# Designing an antibody Fv against quinol monooxygenase YgiN

The target is quinol monooxygenase YgiN from Sphingobium.

Target sequence: MMLTILVTMTVKAEDADEFEAALNALIPLLRKTEPETLRFDCYRVARQDGVYRLLEAYTSREALDFHINNPATEAQRATFKRLLSGPTEVLTLTPLGGK

Starting Fv, with its heavy chain (HC) and light chain (LC) each numbered sequentially: VH: QVQLQQSGPGLVKPSQTLSLTCGISGDSISTSGAWWNWLRQSPSRGLEWLGRTYVPLRRINDYAVSMKSRITINPDTSRNQFSLQLNSVTPEDTAVYYCARSVIKYNDFGGPYFDVWGRGTLVTVSS VL: QSVLTQPPSASGTPGQRVTISCSGSSSNIGGFDVNWYQQVPGKPPKLLIYYDDDRPSGVSDRFSGSKSGTSASLAISGLQSEDEADYYCEAWDSSLSGSVFGGGTKLTVL

All structures and outcomes here are predicted, and none rests on measurement.

## HC CDR1 and CDR2 along the helix bearing target Phe66

Round 1 makes the substitution HC L57I in CDR2. The original leucine lies against the target's Glu36, in a loop, and its Ala63 and Phe66, in a helix. The predicted affinity of the variant, set against the starting design, comes out about even. Isoleucine keeps target Ala63 and Phe66 and trades Glu36 for Glu62, suggesting that a hydrophobic side chain of equal size can serve despite different branching. The starting design remains the current lead.

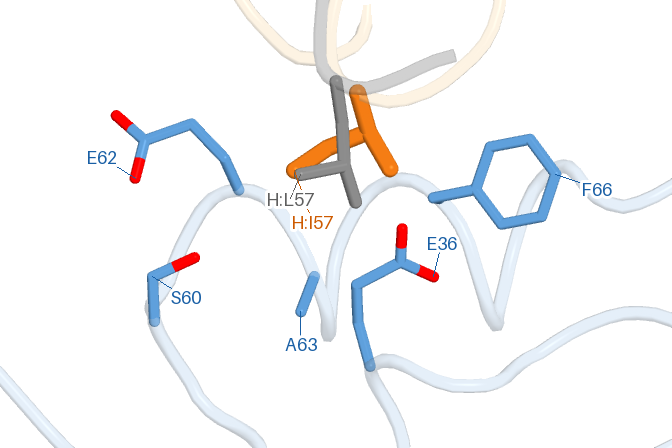
HC L57I, with the old side chain in gray, the new one in orange and target residues, including Glu36, Glu62, Ala63 and Phe66, in blue. Each close-up shows one of several predicted models, with close polar atoms joined by dashes; only those that persist from model to model count as bonds in the text.

Round 2 tests HC Y54E, replacing a CDR2 tyrosine that rests on target Phe66. When this substitution enters the binder, predicted affinity falls sharply. The variant cannot be placed reliably on the target, so its contacts are unknown. A charged carboxylate is probably a poor replacement for an aromatic ring beside phenylalanine.

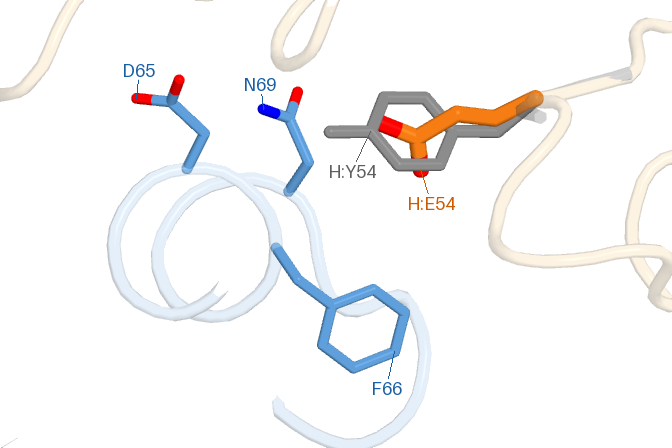
HC Y54E, laid onto the earlier design's pose, with target Asp65, Phe66 and Asn69.

Round 3 introduces HC S32N in CDR1, where serine touches target Asp65 and forms a hydrogen bond with it. The substitution is expected to weaken binding greatly. No dependable model of the complex emerges. Asparagine can also donate hydrogen bonds, so the difficulty may lie in fitting its larger amide against the helix.

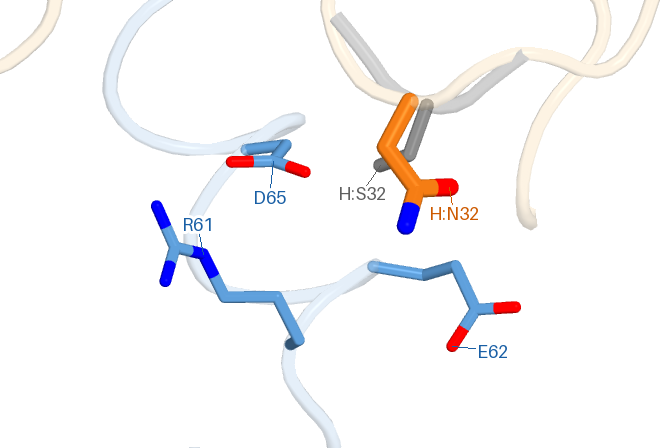
HC S32N beside target Arg61, Glu62 and Asp65.

Round 4, HC L57V, revisits the leucine that meets target Glu36, Ala63 and Phe66. With valine, the modelled association seems to deteriorate. The new residue reaches target Glu62 and Phe66, while HC Asn107 gains contact with target Val90. Unlike isoleucine, valine loses target Ala63, which suggests that it is too short to fill this site.

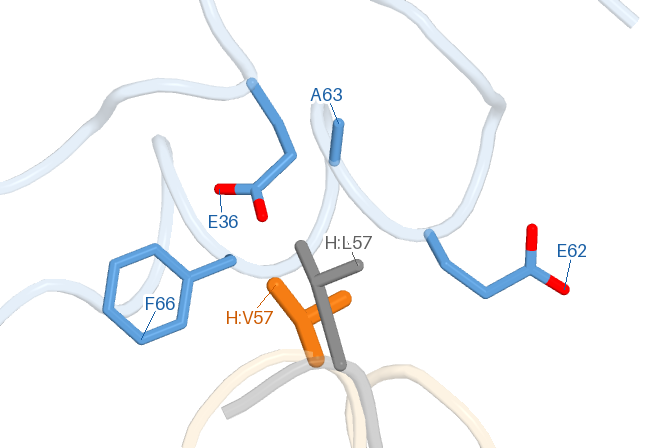
HC L57V among target Glu36, Glu62, Ala63 and Phe66.

## The surfaces around target Lys81 and Asn69

Round 5 makes HC F109R in CDR3. The phenylalanine nestles among target Met9, Arg77, Phe80, Lys81 and Leu84. In computed affinity, the variant comes out behind the current lead. Arginine retains target Met9 and forms a salt bridge with target Glu56, but gives up the other contacts. The ion pair apparently cannot repay the loss of a ring surrounded by nonpolar groups, including the aliphatic stems of the basic residues.

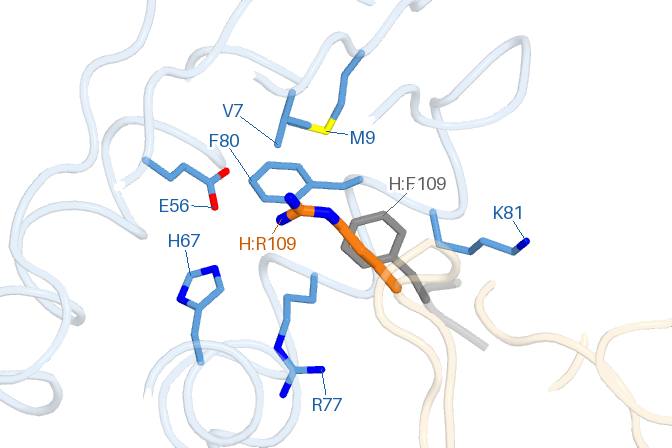
HC F109R with target Met9, Glu56, Arg77, Phe80 and Lys81.

Round 6 tests LC D33F, at a CDR1 aspartate that forms a salt bridge with target Lys81. When phenylalanine takes its place, predicted affinity drops steeply. The binding geometry becomes uncertain, leaving no contacts to interpret. Losing the charge pair and adding a bulky ring may both contribute.

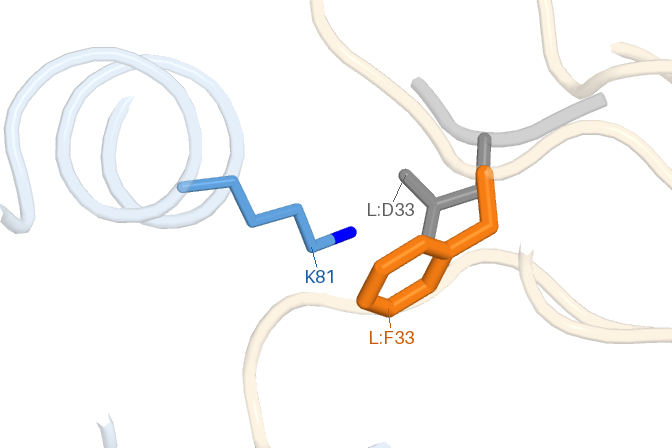
LC D33F beside target Lys81.

Round 7 introduces HC W35T in CDR1. The tryptophan lies against target Asn69 and is hydrogen bonded to it. This substitution is expected to weaken binding severely. The variant has no trustworthy placement, but a small threonine seems unlikely to reproduce either the reach or the broad surface of an indole.

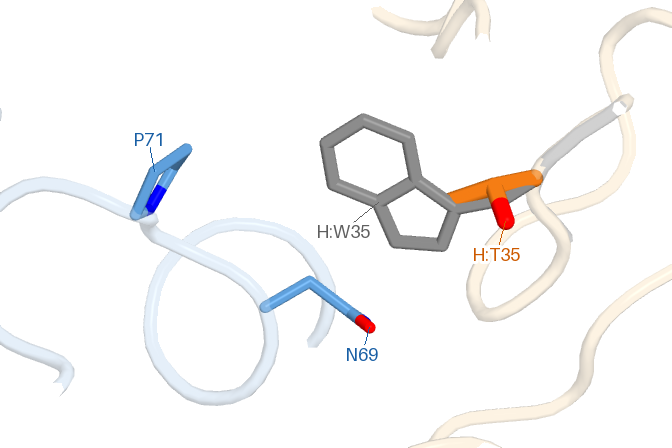
HC W35T, laid onto the earlier design's pose, with target Asn69 and Pro71.

Round 8 makes HC G110D, at a CDR3 glycine that only grazes target Lys81. With aspartate, the modelled association seems to deteriorate greatly. Although an acid near lysine looks attractive, no reliable complex is obtained. The loop may need glycine's small size or its unusual backbone freedom. The starting design is still the current lead.

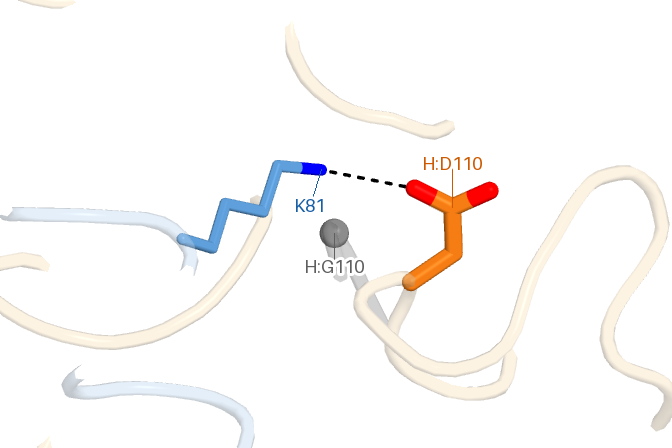
HC G110D near target Lys81.

## HC CDR3 and the target's strands

Round 9 tests HC N107F. This CDR3 asparagine makes only glancing contact with target Thr88 and Val90. The predicted affinity of the variant, set against the current lead, comes out ahead, and the substitution is carried forward.

Phenylalanine packs against the target's strand residues Ile5 and Val90, as well as its Leu64 and Thr88, and forms a backbone hydrogen bond with Thr88. Nearby, HC Ile104 gains target Ile68, and HC Tyr106 gains packing and a hydrogen bond with target Asp65. The ring probably fills a hydrophobic site that asparagine leaves vacant, and may settle the neighboring loop residues as it does so.

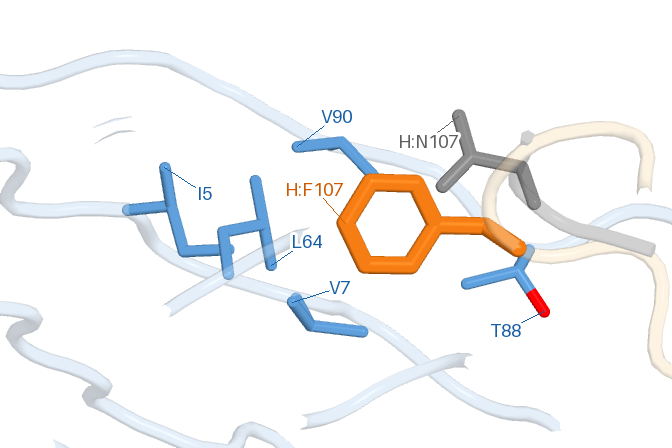
HC N107F among target Ile5, Val7, Leu64, Thr88 and Val90.

Round 10 makes HC D108S at the adjacent position, where aspartate holds target Lys81 through a salt bridge and a backbone hydrogen bond. When serine is put into the binder, predicted affinity roughly holds. Serine scarcely reaches the lysine, so those interactions appear to bring little net benefit, perhaps because LC Asp33 offers the lysine another acidic partner. The current lead keeps its aspartate.

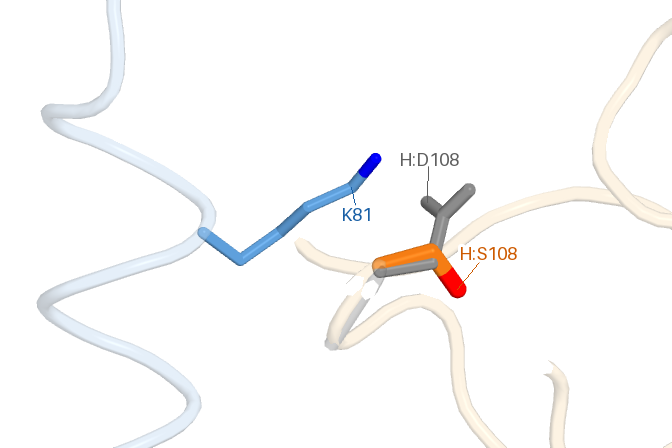
HC D108S beside target Lys81.

## The helix face at target Glu62 and Asp65

Round 11 introduces HC G33A in CDR1, where glycine just brushes target Asp65 and Asn69. The substitution is expected to improve binding, and it joins HC N107F in the current lead.

Alanine rests on target Asp65. HC Tyr54 gains target Asn69, and HC Pro56 and HC Leu57 both gain target Glu62. Meanwhile, HC Ile104 loses target Ile68, and HC Ser32 loses its packing and hydrogen bond with target Asp65. The added methyl group plausibly fills a small gap and reseats the loops on the helix. The serine's hydrogen bond thus appears dispensable, which supports poor fit as the explanation for round 3.

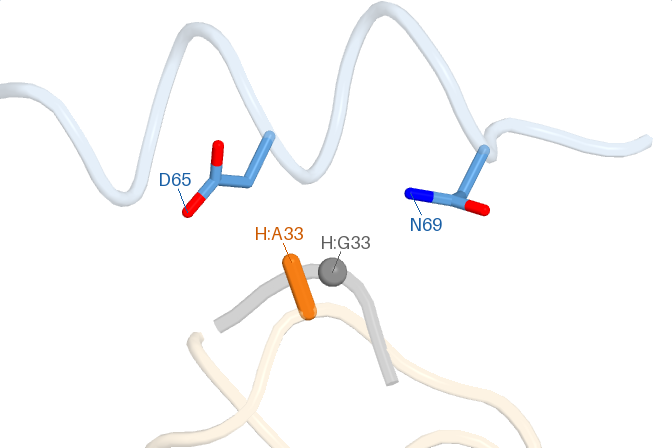
HC G33A with target Asp65 and Asn69.

Round 12 tests HC P56Q, replacing the CDR2 proline that now meets target Glu62. With glutamine, the modelled association seems to hold, and the current lead is unchanged. Glutamine keeps that contact and adds packing and a hydrogen bond with target Asp65, while HC Ile104 regains target Ile68. These gains may be offset by the cost of desolvating an amide or of losing proline's rigidity.

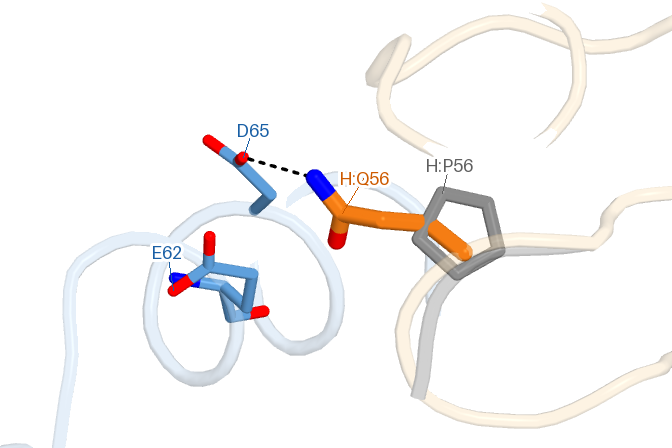
HC P56Q with target Glu62 and Asp65.

## The LC loops and neighboring HC CDR3

Round 13 makes LC D33L, again replacing the CDR1 aspartate paired with target Lys81. The variant's computed affinity comes out behind that of the current lead. Leucine touches the lysine but cannot complement its charge. Since both leucine and phenylalanine fare poorly here, the salt bridge is probably what matters.

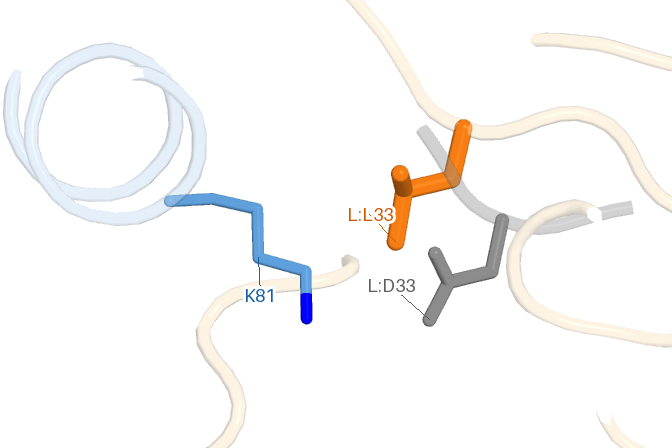
LC D33L beside target Lys81.

Round 14 tests HC F107D. In the current lead, this phenylalanine contacts target Ile5, Val7, Ile68, Thr88 and Val90 and retains its backbone hydrogen bond with Thr88. When aspartate replaces it, predicted affinity falls. The new residue makes no persistent contact with the target.

Elsewhere, HC Ile104 and HC Tyr106 gain packing on the helix, but HC Pro56 leaves target Glu62. The hydrogen bonds from HC Arg58 to the target's Thr33 backbone and from HC Tyr106 to target Asp65 also disappear. A short, charged side chain is presumably ill suited to this largely nonpolar site.

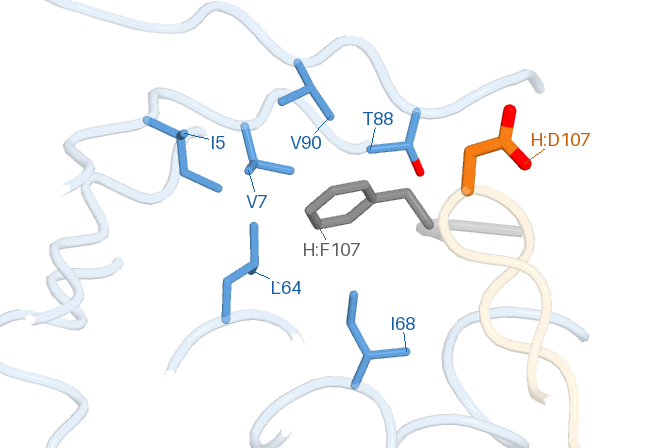
HC F107D among target Ile5, Val7, Leu64, Ile68, Thr88 and Val90.

Round 15, HC F107Y, adds a hydroxyl to the same ring in the same nonpolar surroundings. The substitution is expected to weaken binding, so phenylalanine stays. Tyrosine keeps target Ile5, Val7, Thr88 and Val90 and forms a hydrogen bond with target Glu56. However, it loses target Ile68 and the backbone bond to Thr88, and HC Tyr106 no longer packs against target Asp65. Accommodating the hydroxyl may draw the ring out of its preferred position.

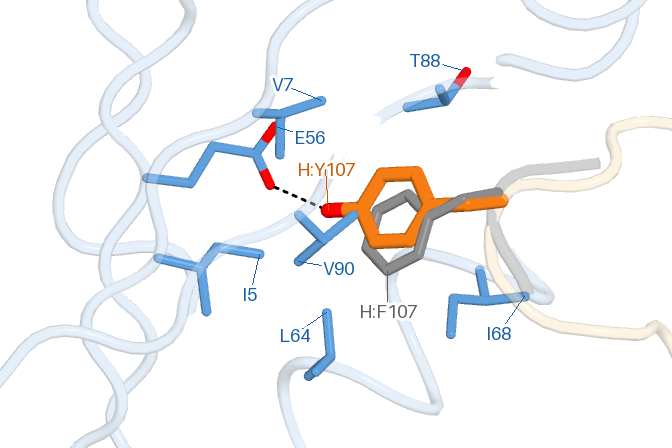
HC F107Y with target Ile5, Val7, Glu56, Ile68, Thr88 and Val90.

Round 16 introduces LC W92L in CDR3. The tryptophan lies against the target's helical Glu74 and forms a hydrogen bond with it. With leucine, the modelled association seems to improve, and this variant becomes the current lead.

Leucine still touches target Glu74, without the hydrogen bond. HC Ile104 gains target Ile68 and Asn69, and HC Phe109 gains target Thr88. HC Pro56 loses target Glu62, and the backbone hydrogen bonds linking HC Arg58 to target Thr33 and HC Asp108 to target Lys81 are lost. The local contacts do not explain the improvement, although a smaller residue might let HC CDR3 sit more snugly.

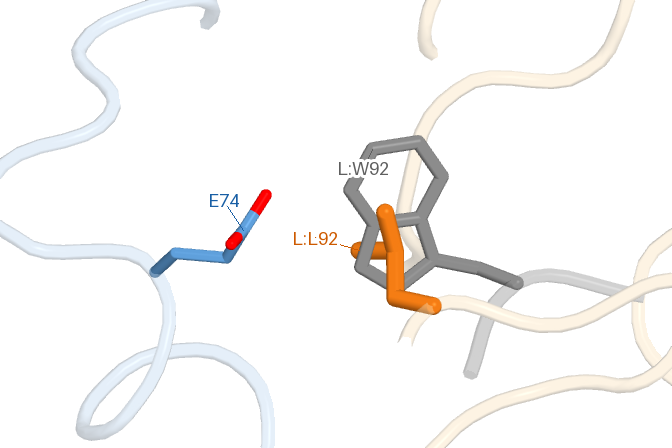
LC W92L beside target Glu74.

Round 17 makes HC G110I, at the CDR3 glycine that still lies just within reach of target Lys81. The predicted affinity of this variant comes out far behind that of the current lead. Isoleucine contacts target Arg77, Ala78 and Lys81, and HC Arg52 gains a salt bridge with target Glu74. However, HC Tyr106 loses its hydrogen bond to target Asp65 and its packing on Asp65 and Ile68. The shared outcome for aspartate and isoleucine suggests that a side chain of either kind distorts or displaces the loop, and glycine is retained.

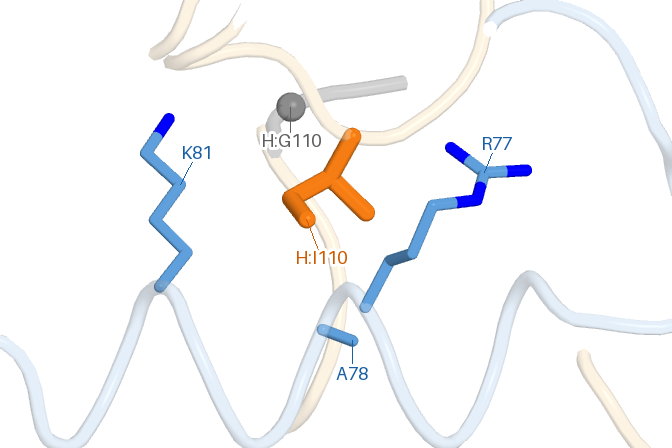
HC G110I with target Arg77, Ala78 and Lys81.

## The interface as a whole

The best design combines HC G33A, HC N107F and LC W92L. It is predicted to bind far better than the starting Fv, and its interface is modelled with confidence.

Final sequence: VH: QVQLQQSGPGLVKPSQTLSLTCGISGDSISTSAAWWNWLRQSPSRGLEWLGRTYVPLRRINDYAVSMKSRITINPDTSRNQFSLQLNSVTPEDTAVYYCARSVIKYFDFGGPYFDVWGRGTLVTVSS VL: QSVLTQPPSASGTPGQRVTISCSGSSSNIGGFDVNWYQQVPGKPPKLLIYYDDDRPSGVSDRFSGSKSGTSASLAISGLQSEDEADYYCEALDSSLSGSVFGGGTKLTVL

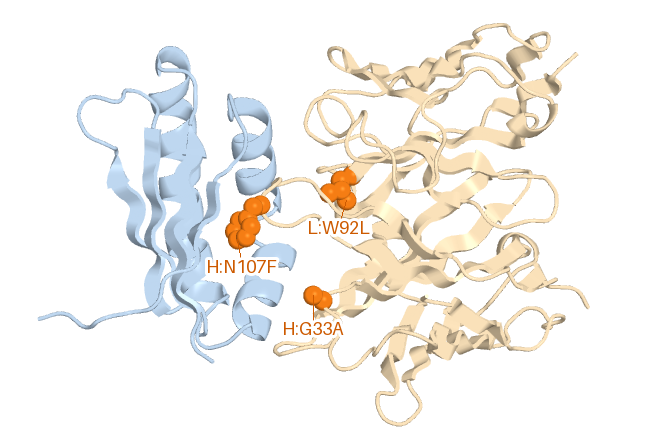
The final complex, with the target in pale blue, the binder in pale orange and the side chains that differ from the start as orange spheres.

The predictions favor a binder that anchors HC CDR3 with nonpolar aromatic rings. HC Phe107 covers the site around target Ile5, Thr88 and Val90, and HC Phe109 occupies the one around target Met9, Phe80 and Leu84. The more polar residues tried at these positions fare worse, even when they reach target Glu56.

Along the helix bearing target Asp65, Phe66 and Asn69, the models favor the aromatic HC Trp35 and HC Tyr54, the small HC Ser32 and HC Ala33, and leucine or isoleucine at HC position 57. On the other helix, they prefer the acidic LC Asp33 opposite target Lys81, and leucine over tryptophan at LC position 92 beside target Glu74. HC positions 56 and 108 tolerate glutamine and serine, respectively, without clear gain.

To preserve predicted affinity, a design should avoid replacing the interface's HC rings with polar groups, shortening HC Leu57, enlarging HC Ser32 or HC Gly110, and making LC Asp33 hydrophobic.